User: The target is the non-heme iron oxygenase ferredoxin subunit from Calditrichota.

Target sequence: MGKWIEVAPEAEFTETVRVVEYDGEEIAVFRLEDGFYAINNICSHAEAPLAEGEVIDGCIVECPLHGAQFDIRTGQNLSFPAVVPVKSYPTKVENGIVYVEVED

Starting minibinder: NLLREPRESTFTLPGGITAAVELRRGQLTIVFSGFSDSQIDSLKRYAEKYFEERGFEIIDPELAFTIQEIEGKKYFVAIAENEELYALAHQ

Modelled complex:
């Protein structure tokens, strides 16, 4: 059963990404042209923060350690050295506040 | 960076082991699947020779060889870099 946790006011996304923590998991929440998307912040190849990676073409994040690429909207791994996806999380905006859904 | 386009290839090793190789931005990655745990050391030596023959060096030995697993299927991942190609891709 999931719950919604507050990330930040939409207006405070002056940068394209915010990181929140819940139950030992780091979640990177990205502002893209078409909305907000959330994926686990830790690269599936090696423990590196995806929120510190370069965003390419407005939809791909490149891990800063060895350049594994992931689809920001789905968490799908797109290039080696990653061979498994990262977890993705639902998001919503209510009353100007961005939320991410996590498992209780 | 458009200096070097990604390139991939796939081949099969004895015993039904699959190897997939990607060269991107001066980094060469080999991903093995279909192996048993007892074969990991031999695959590591294979990857090291594969890199050496092509002018690629292992830069960070603690991260150069990793195991990734999903739904019980294991992948052995090896990484090396070519100094000249890496510099061209990151200038």
């Amino acid at each position: 059963m999931g719950k919604w946790i507050e990330v930040a006011p939409e207006a405070e996304f002056t940068e394209t990404v915010r990181v929140v923590e819940y139950d030992g998991e780091e979640i990177a929440v990205f502002r893209l042209e078409d909305g907000f998307y959330a994926i686990n912040n830790i690269c599936s190849h090696a423990e590196a923060p995806l929120a510190e990676g370069e965003v390419i073409d407005g939809c791909i994040v490149e891990c800063p350690l060895h350049g594994a690429q992931f689809d920001i909207r789905t968490g799908q791994n797109l290039s080696f050295p990653a061979v498994v996806p990262v977890k993705s999380y639902p998001t919503k905006v209510e009353n100007g506040i961005v939320y991410v859904e996590v498992e209780d | 960076n458009l200096l070097r386009e990604p390139r991939e290839s796939t081949f099969t090793l004895p015993g039904g082991i699959t190897a997939a190789v990607e060269l991107r931005r001066g980094q060469l990655t080999i991903v093995f699947s279909g192996f048993s745990d007892s074969q990991i050391d031999s695959l590591k030596r294979y990857a090291e020779k594969y890199f050496e023959e092509r002018g690629f060096e292992i830069i960070d030995p603690e991260l150069a060889f990793t195991i990734q697993e999903i739904e019980g299927k294991k992948y052995f991942v090896a990484i090396a870099e070519n100094e000249e190609l890496y510099a061209l891709a990151h200038q």

Reply: Every structure and binding outcome here comes from prediction rather than measurement.

User: How do the binder substitutions E8R and I70Y alter the interaction?

Reply: The predicted interaction is enhanced, and this candidate becomes the working design. On strand 1, R8 reaches target F80, whereas E8 has no lasting contact. On strand 4, Y70 covers target V84 and P85, as isoleucine does. Either substitution could be responsible, and the gain comes despite binder R24 losing two hydrogen bonds.

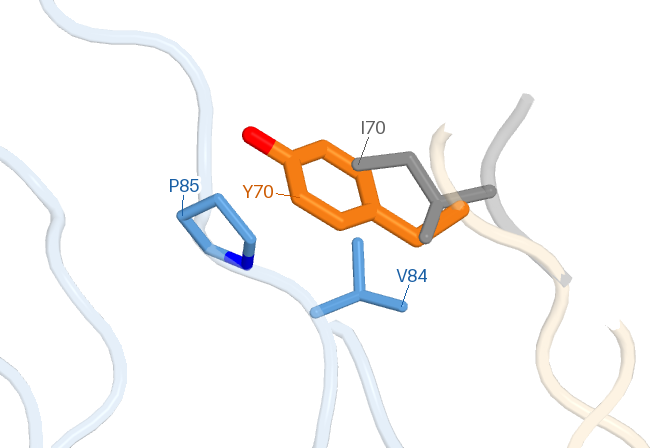
I70Y beside target V84 and P85, with the old side chain gray, the new one orange and target residues blue. These views use one predicted model apiece and draw its polar contacts as dashes; only those that persist from model to model count as bonds in the text.

User: Is binding impaired or enhanced by Q27T with Y70W?

Reply: Impaired, in the prediction, so neither is kept. On strand 3, Q27 hydrogen-bonds to the backbone of target H66, which the shorter threonine apparently cannot reach. W70 still meets target V84 and P85, making the lost bond the likelier cause.

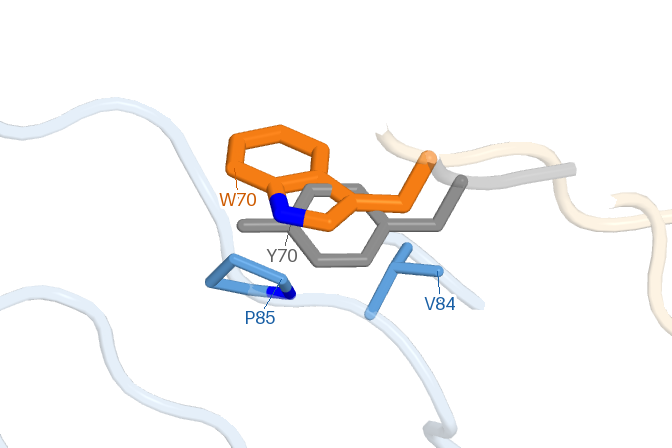
Y70W beside target V84 and P85.

User: Predict the consequence of E22M and Y75R for target engagement.

Reply: Probably far weaker engagement, with no reliable bound arrangement; both are dropped. E22, on strand 2, rests against target F80 and hydrogen-bonds to its backbone, while Y75, on strand 5, covers target V83. Removing the carboxylate or putting charge beside valine could each be costly.

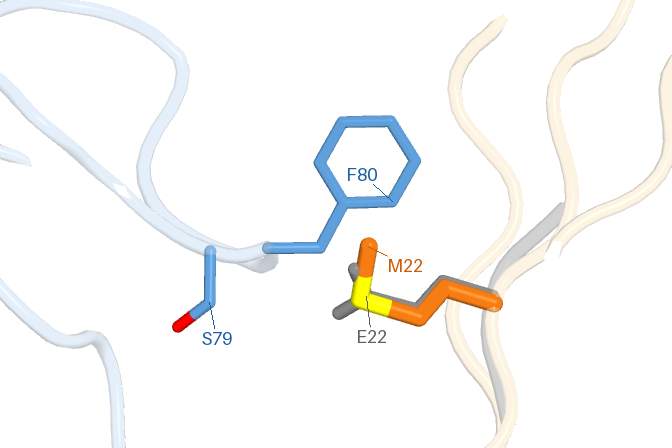
E22M near target S79 and F80.

User: Is binding gained or reduced with R8F and R25E?

Reply: Neither; predicted binding is about the same, and the working design stands. F8 takes over arginine's contact with target F80. In a binder loop, E25 brings a like charge near target E62, which R25 only grazes. Binder R24 regains two hydrogen bonds but leaves target Q69, so opposing effects may cancel.

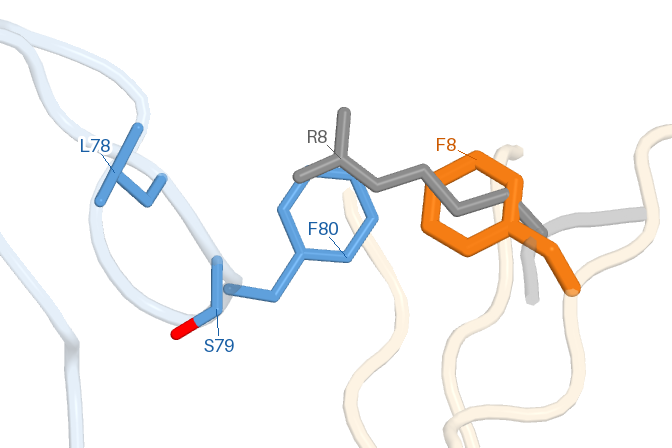
R8F near target L78, S79 and F80.

User: Should I prioritize L63D when choosing which binders to make?

Reply: Yes; predicted binding rises, and D63 is kept. This loop position trades contact with target L65 for A46 while staying against target H66, which gains a hydrogen bond from binder D60. An acidic loop may suit that polar histidine ring.

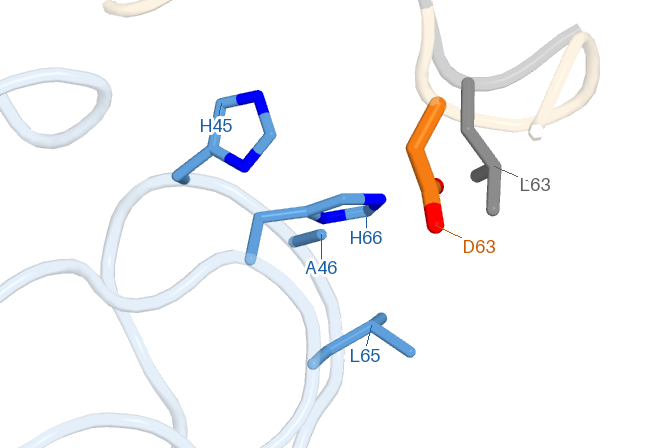
L63D among target H45, A46, L65 and H66.

User: Does binding get worse or better with R24S, Q27N and T29L?

Reply: Far worse, the prediction says, with no convincing placement; none is kept. R24, on strand 2, forms a salt bridge with target E62 and bonds to the backbone of target G67. Q27 bonds to target H66, and T29, on strand 3, meets target F80 and P81. The shorter residues probably lose reach, while leucine may crowd the interface.

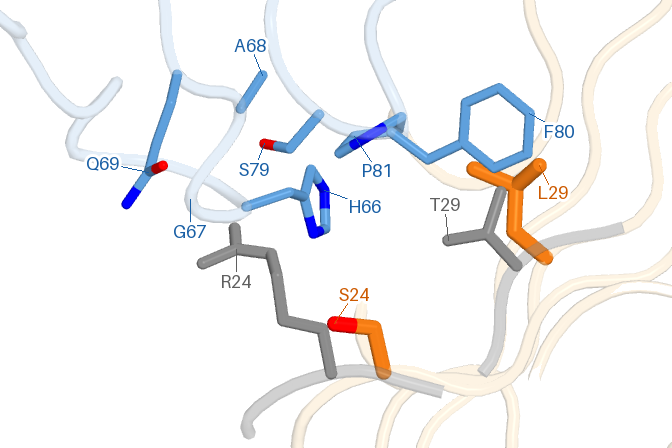
R24S and T29L near target H66, G67, Q69, F80 and P81.

User: State how A20N, V21T and V31A alter the interaction.

Reply: The modelled interaction is enhanced, and all three carry forward. On strand 2, N20 retains contact with target F80 and T21 now brushes it. On strand 3, A31 keeps target F80 but loses V83. Elsewhere, binder R24, Q68 and Y75 gain contacts while R8 and V77 lose some, leaving no clear single cause.

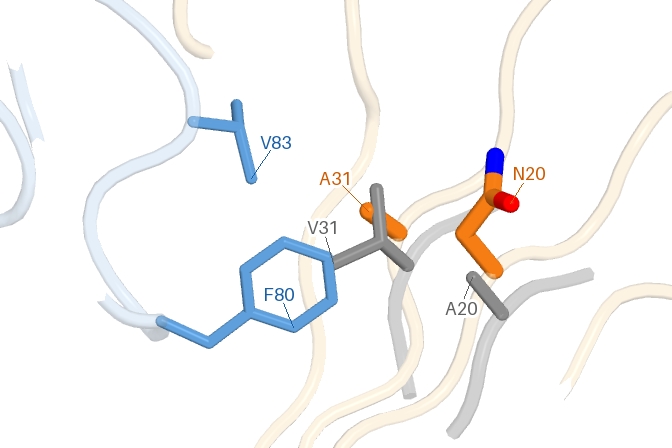
V31A and A20N beside target F80 and V83.

User: Do E22W, R25H and T66H impair binding or improve it?

Reply: They severely impair predicted binding, leaving no dependable complex, and are set aside. In the working design, E22 bonds to the backbone of target F80, R25 now pairs with target E62, and T66, on strand 4, lies against target H45. Lost polar contacts and added bulk could both contribute.

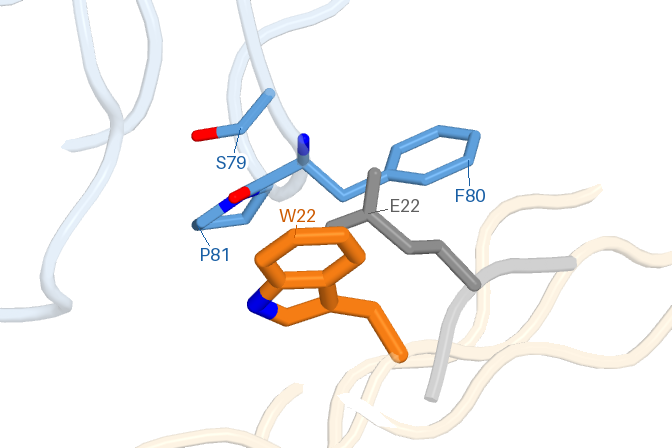
E22W near target S79, F80 and P81.

User: What should T29S, A31V and E81R do to engagement?

Reply: Stronger engagement is expected, and this becomes the working design. The smaller S29 keeps target F80 but releases P81, restored V31 regains target V83, and R81, on strand 5, newly skims target L65. Binder V77 recovers target P81, and R24 bonds again to the backbone of target F80. The sheet may fit more closely, though no substitution is isolated.

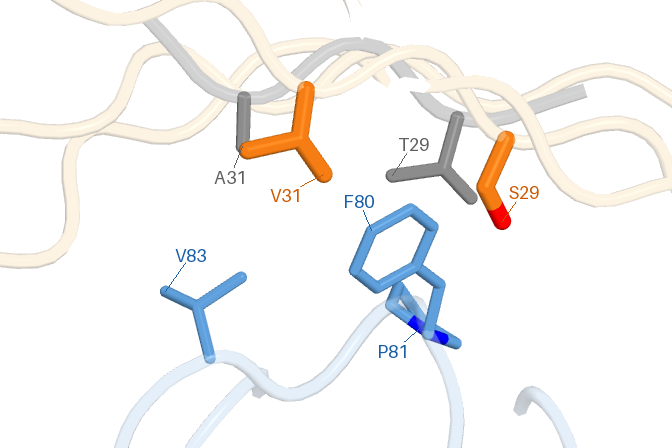
T29S and A31V beside target F80, P81 and V83.

User: Is binding gained or reduced with E22R and R25E?

Reply: Greatly reduced, as computed, so both are dropped. R22 still touches target F80 but loses the backbone bond, E25 sits near the similarly charged target E62, and binder R24 loses two hydrogen bonds. Because an earlier candidate tolerates R25E, E22R is the stronger suspect.

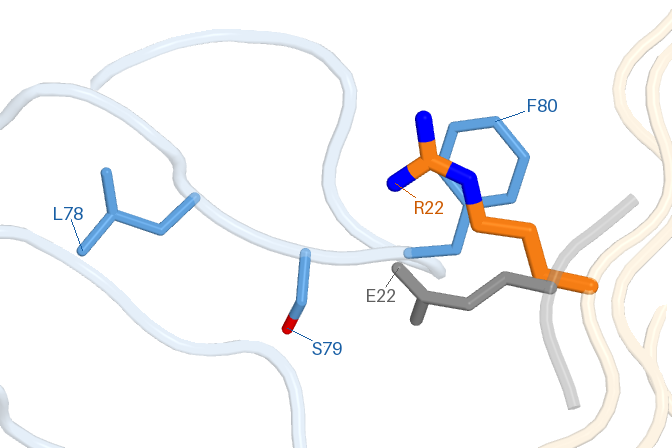
E22R near target L78, S79 and F80.

User: Does Y75M deserve priority?

Reply: Not particularly; predicted binding is essentially unchanged, and Y75 stays. Methionine covers target V83 as tyrosine does, suggesting that nonpolar contact suffices here. Binder Q68 loses its bonds to the target backbone at P81 and V83 without evident cost.

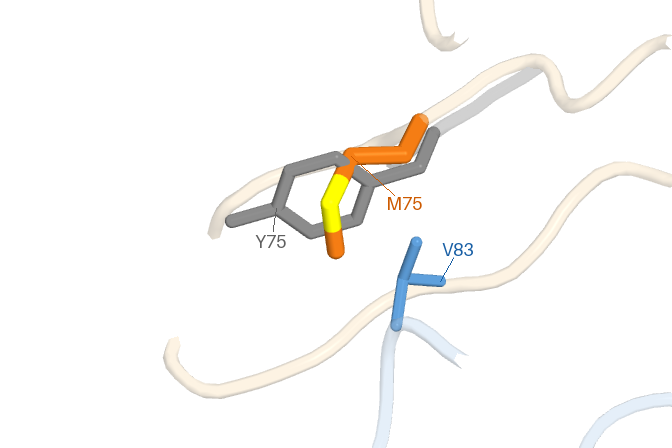
Y75M beside target V83.

User: Is binding worse or better with R24N, Q27L and S29V?

Reply: Much worse, by prediction, so the working design stands. N24 merely brushes target Q69 and S79, giving up arginine's salt bridge and hydrogen bonds. L27 touches target H66 but cannot bond to it through its side chain. V29 adds contact with target P81, which apparently cannot compensate.

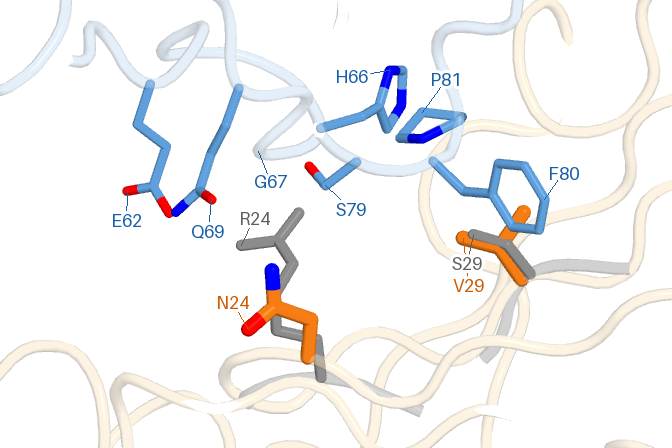
R24N and S29V near target E62, G67, Q69, S79, F80 and P81.

User: How does R24H alone alter the interaction?

Reply: The predicted interaction is diminished, and R24 stays. Histidine only grazes target E62 and Q69, losing the salt bridge and the bonds to target G67, S79 and F80. Arginine's length, charge and multiple hydrogen-bond donors seem to let it link these partners.

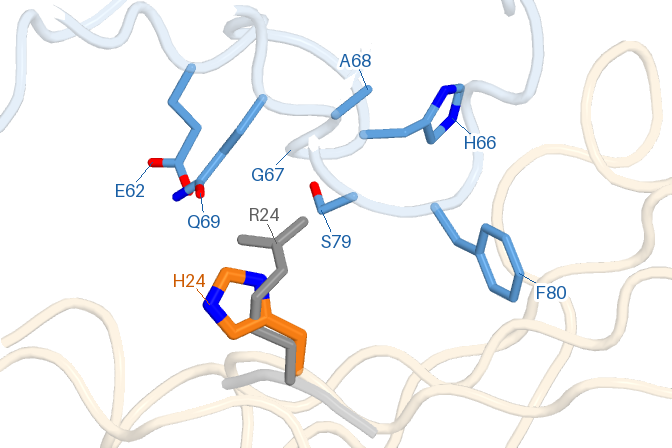
R24H among target E62, G67, Q69, S79 and F80.

User: Is binding impaired, preserved or enhanced by E22R, R24K and E69L?

Reply: Heavily impaired in the prediction, with no credible bound structure; none is kept. R22 removes the carboxylate that bonds to target F80, and K24 keeps the charge but not arginine's branched hydrogen-bonding tip. E69, on strand 4, hardly reaches target V84, so its replacement probably matters less.

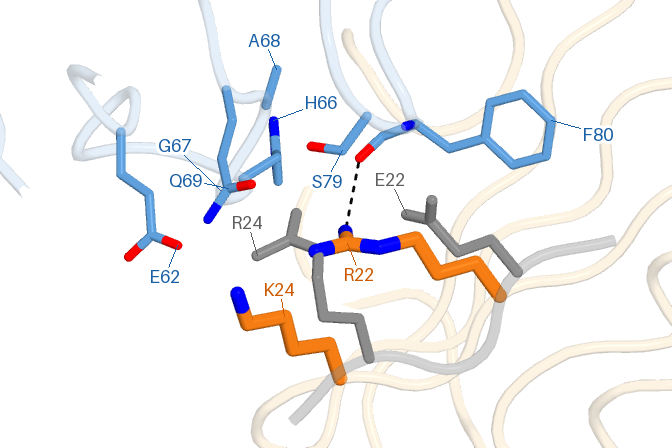
R24K and E22R near target E62, G67, Q69, S79 and F80.

User: Predict the consequence of E22T alone.

Reply: Probably far weaker engagement, with no trustworthy placement, so E22 stays. Glutamate lies against target S79 and F80 and bonds to the latter's backbone. Threonine suits strands, but it is uncharged and presumably too short to make that bond.

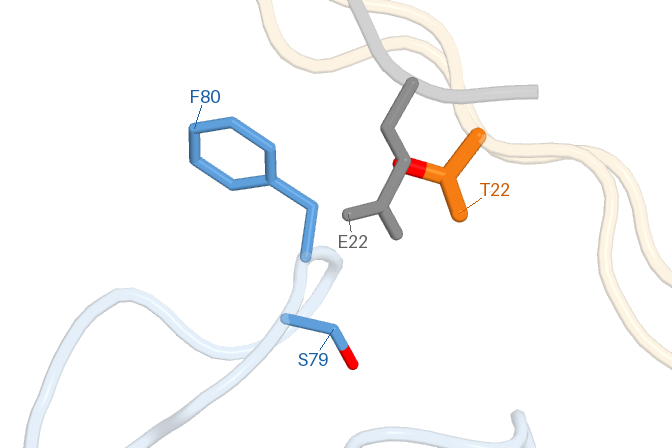
E22T beside target S79 and F80.

User: Is binding gained or reduced with I59V?

Reply: Neither; computed binding hardly moves, and I59 remains. This loop isoleucine only skims target H66, and valine makes no lasting contact, so there seems little to lose.

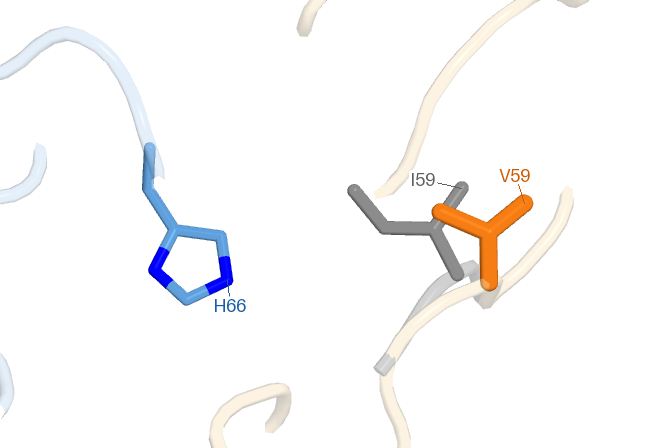
I59V near target H66.

User: Should I prioritize S29M?

Reply: No; predicted binding falls sharply, and S29 stays. Methionine touches target P81 as well as F80, but binder E22 leaves target S79, R24 leaves target Q69, and D60 loses its bond to target H66. The longer side chain may wedge the surfaces apart.

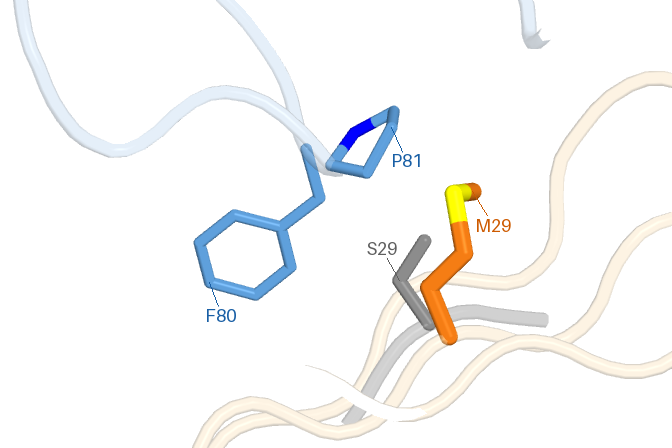
S29M beside target F80 and P81.

User: Which design ranks highest, and what does this target want?

Reply: The best candidate is: NLLREPRRSTFTLPGGITANTELRRGQLSIVFSGFSDSQIDSLKRYAEKYFEERGFEIIDPEDAFTIQEYEGKKYFVAIARNEELYALAHQ

It carries E8R, A20N, V21T, T29S, L63D, I70Y and E81R, and is predicted to bind far better than the start, with a confidently modelled interface.

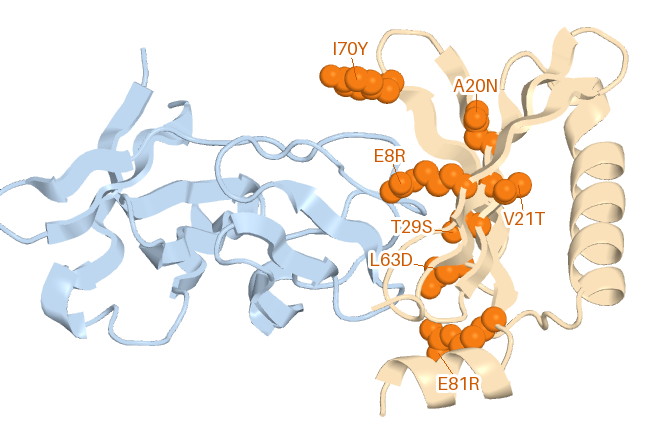
The final complex, with the target pale blue, the binder pale orange and side chains that differ from the start as orange spheres.

The predictions favor long polar side chains that reach the target's loop backbone: E22 for target F80, and R24 for target G67 and F80, plus a salt bridge to target E62. Single substitutions support both. Q27 appears to serve target H66 similarly, though it only changes alongside other residues.

They also favor a small residue at binder position 29 beside target F80, and acidic D60 and D63 near target H66. Nonpolar surfaces from binder V31, Y70, Y75, V77 and I79 cover the target's F80 to P85 stretch, with methionine tolerated at 75.

They disfavor replacing E22 or R24, and adding bulk at 29, where an extra contact can come at the expense of others across the interface.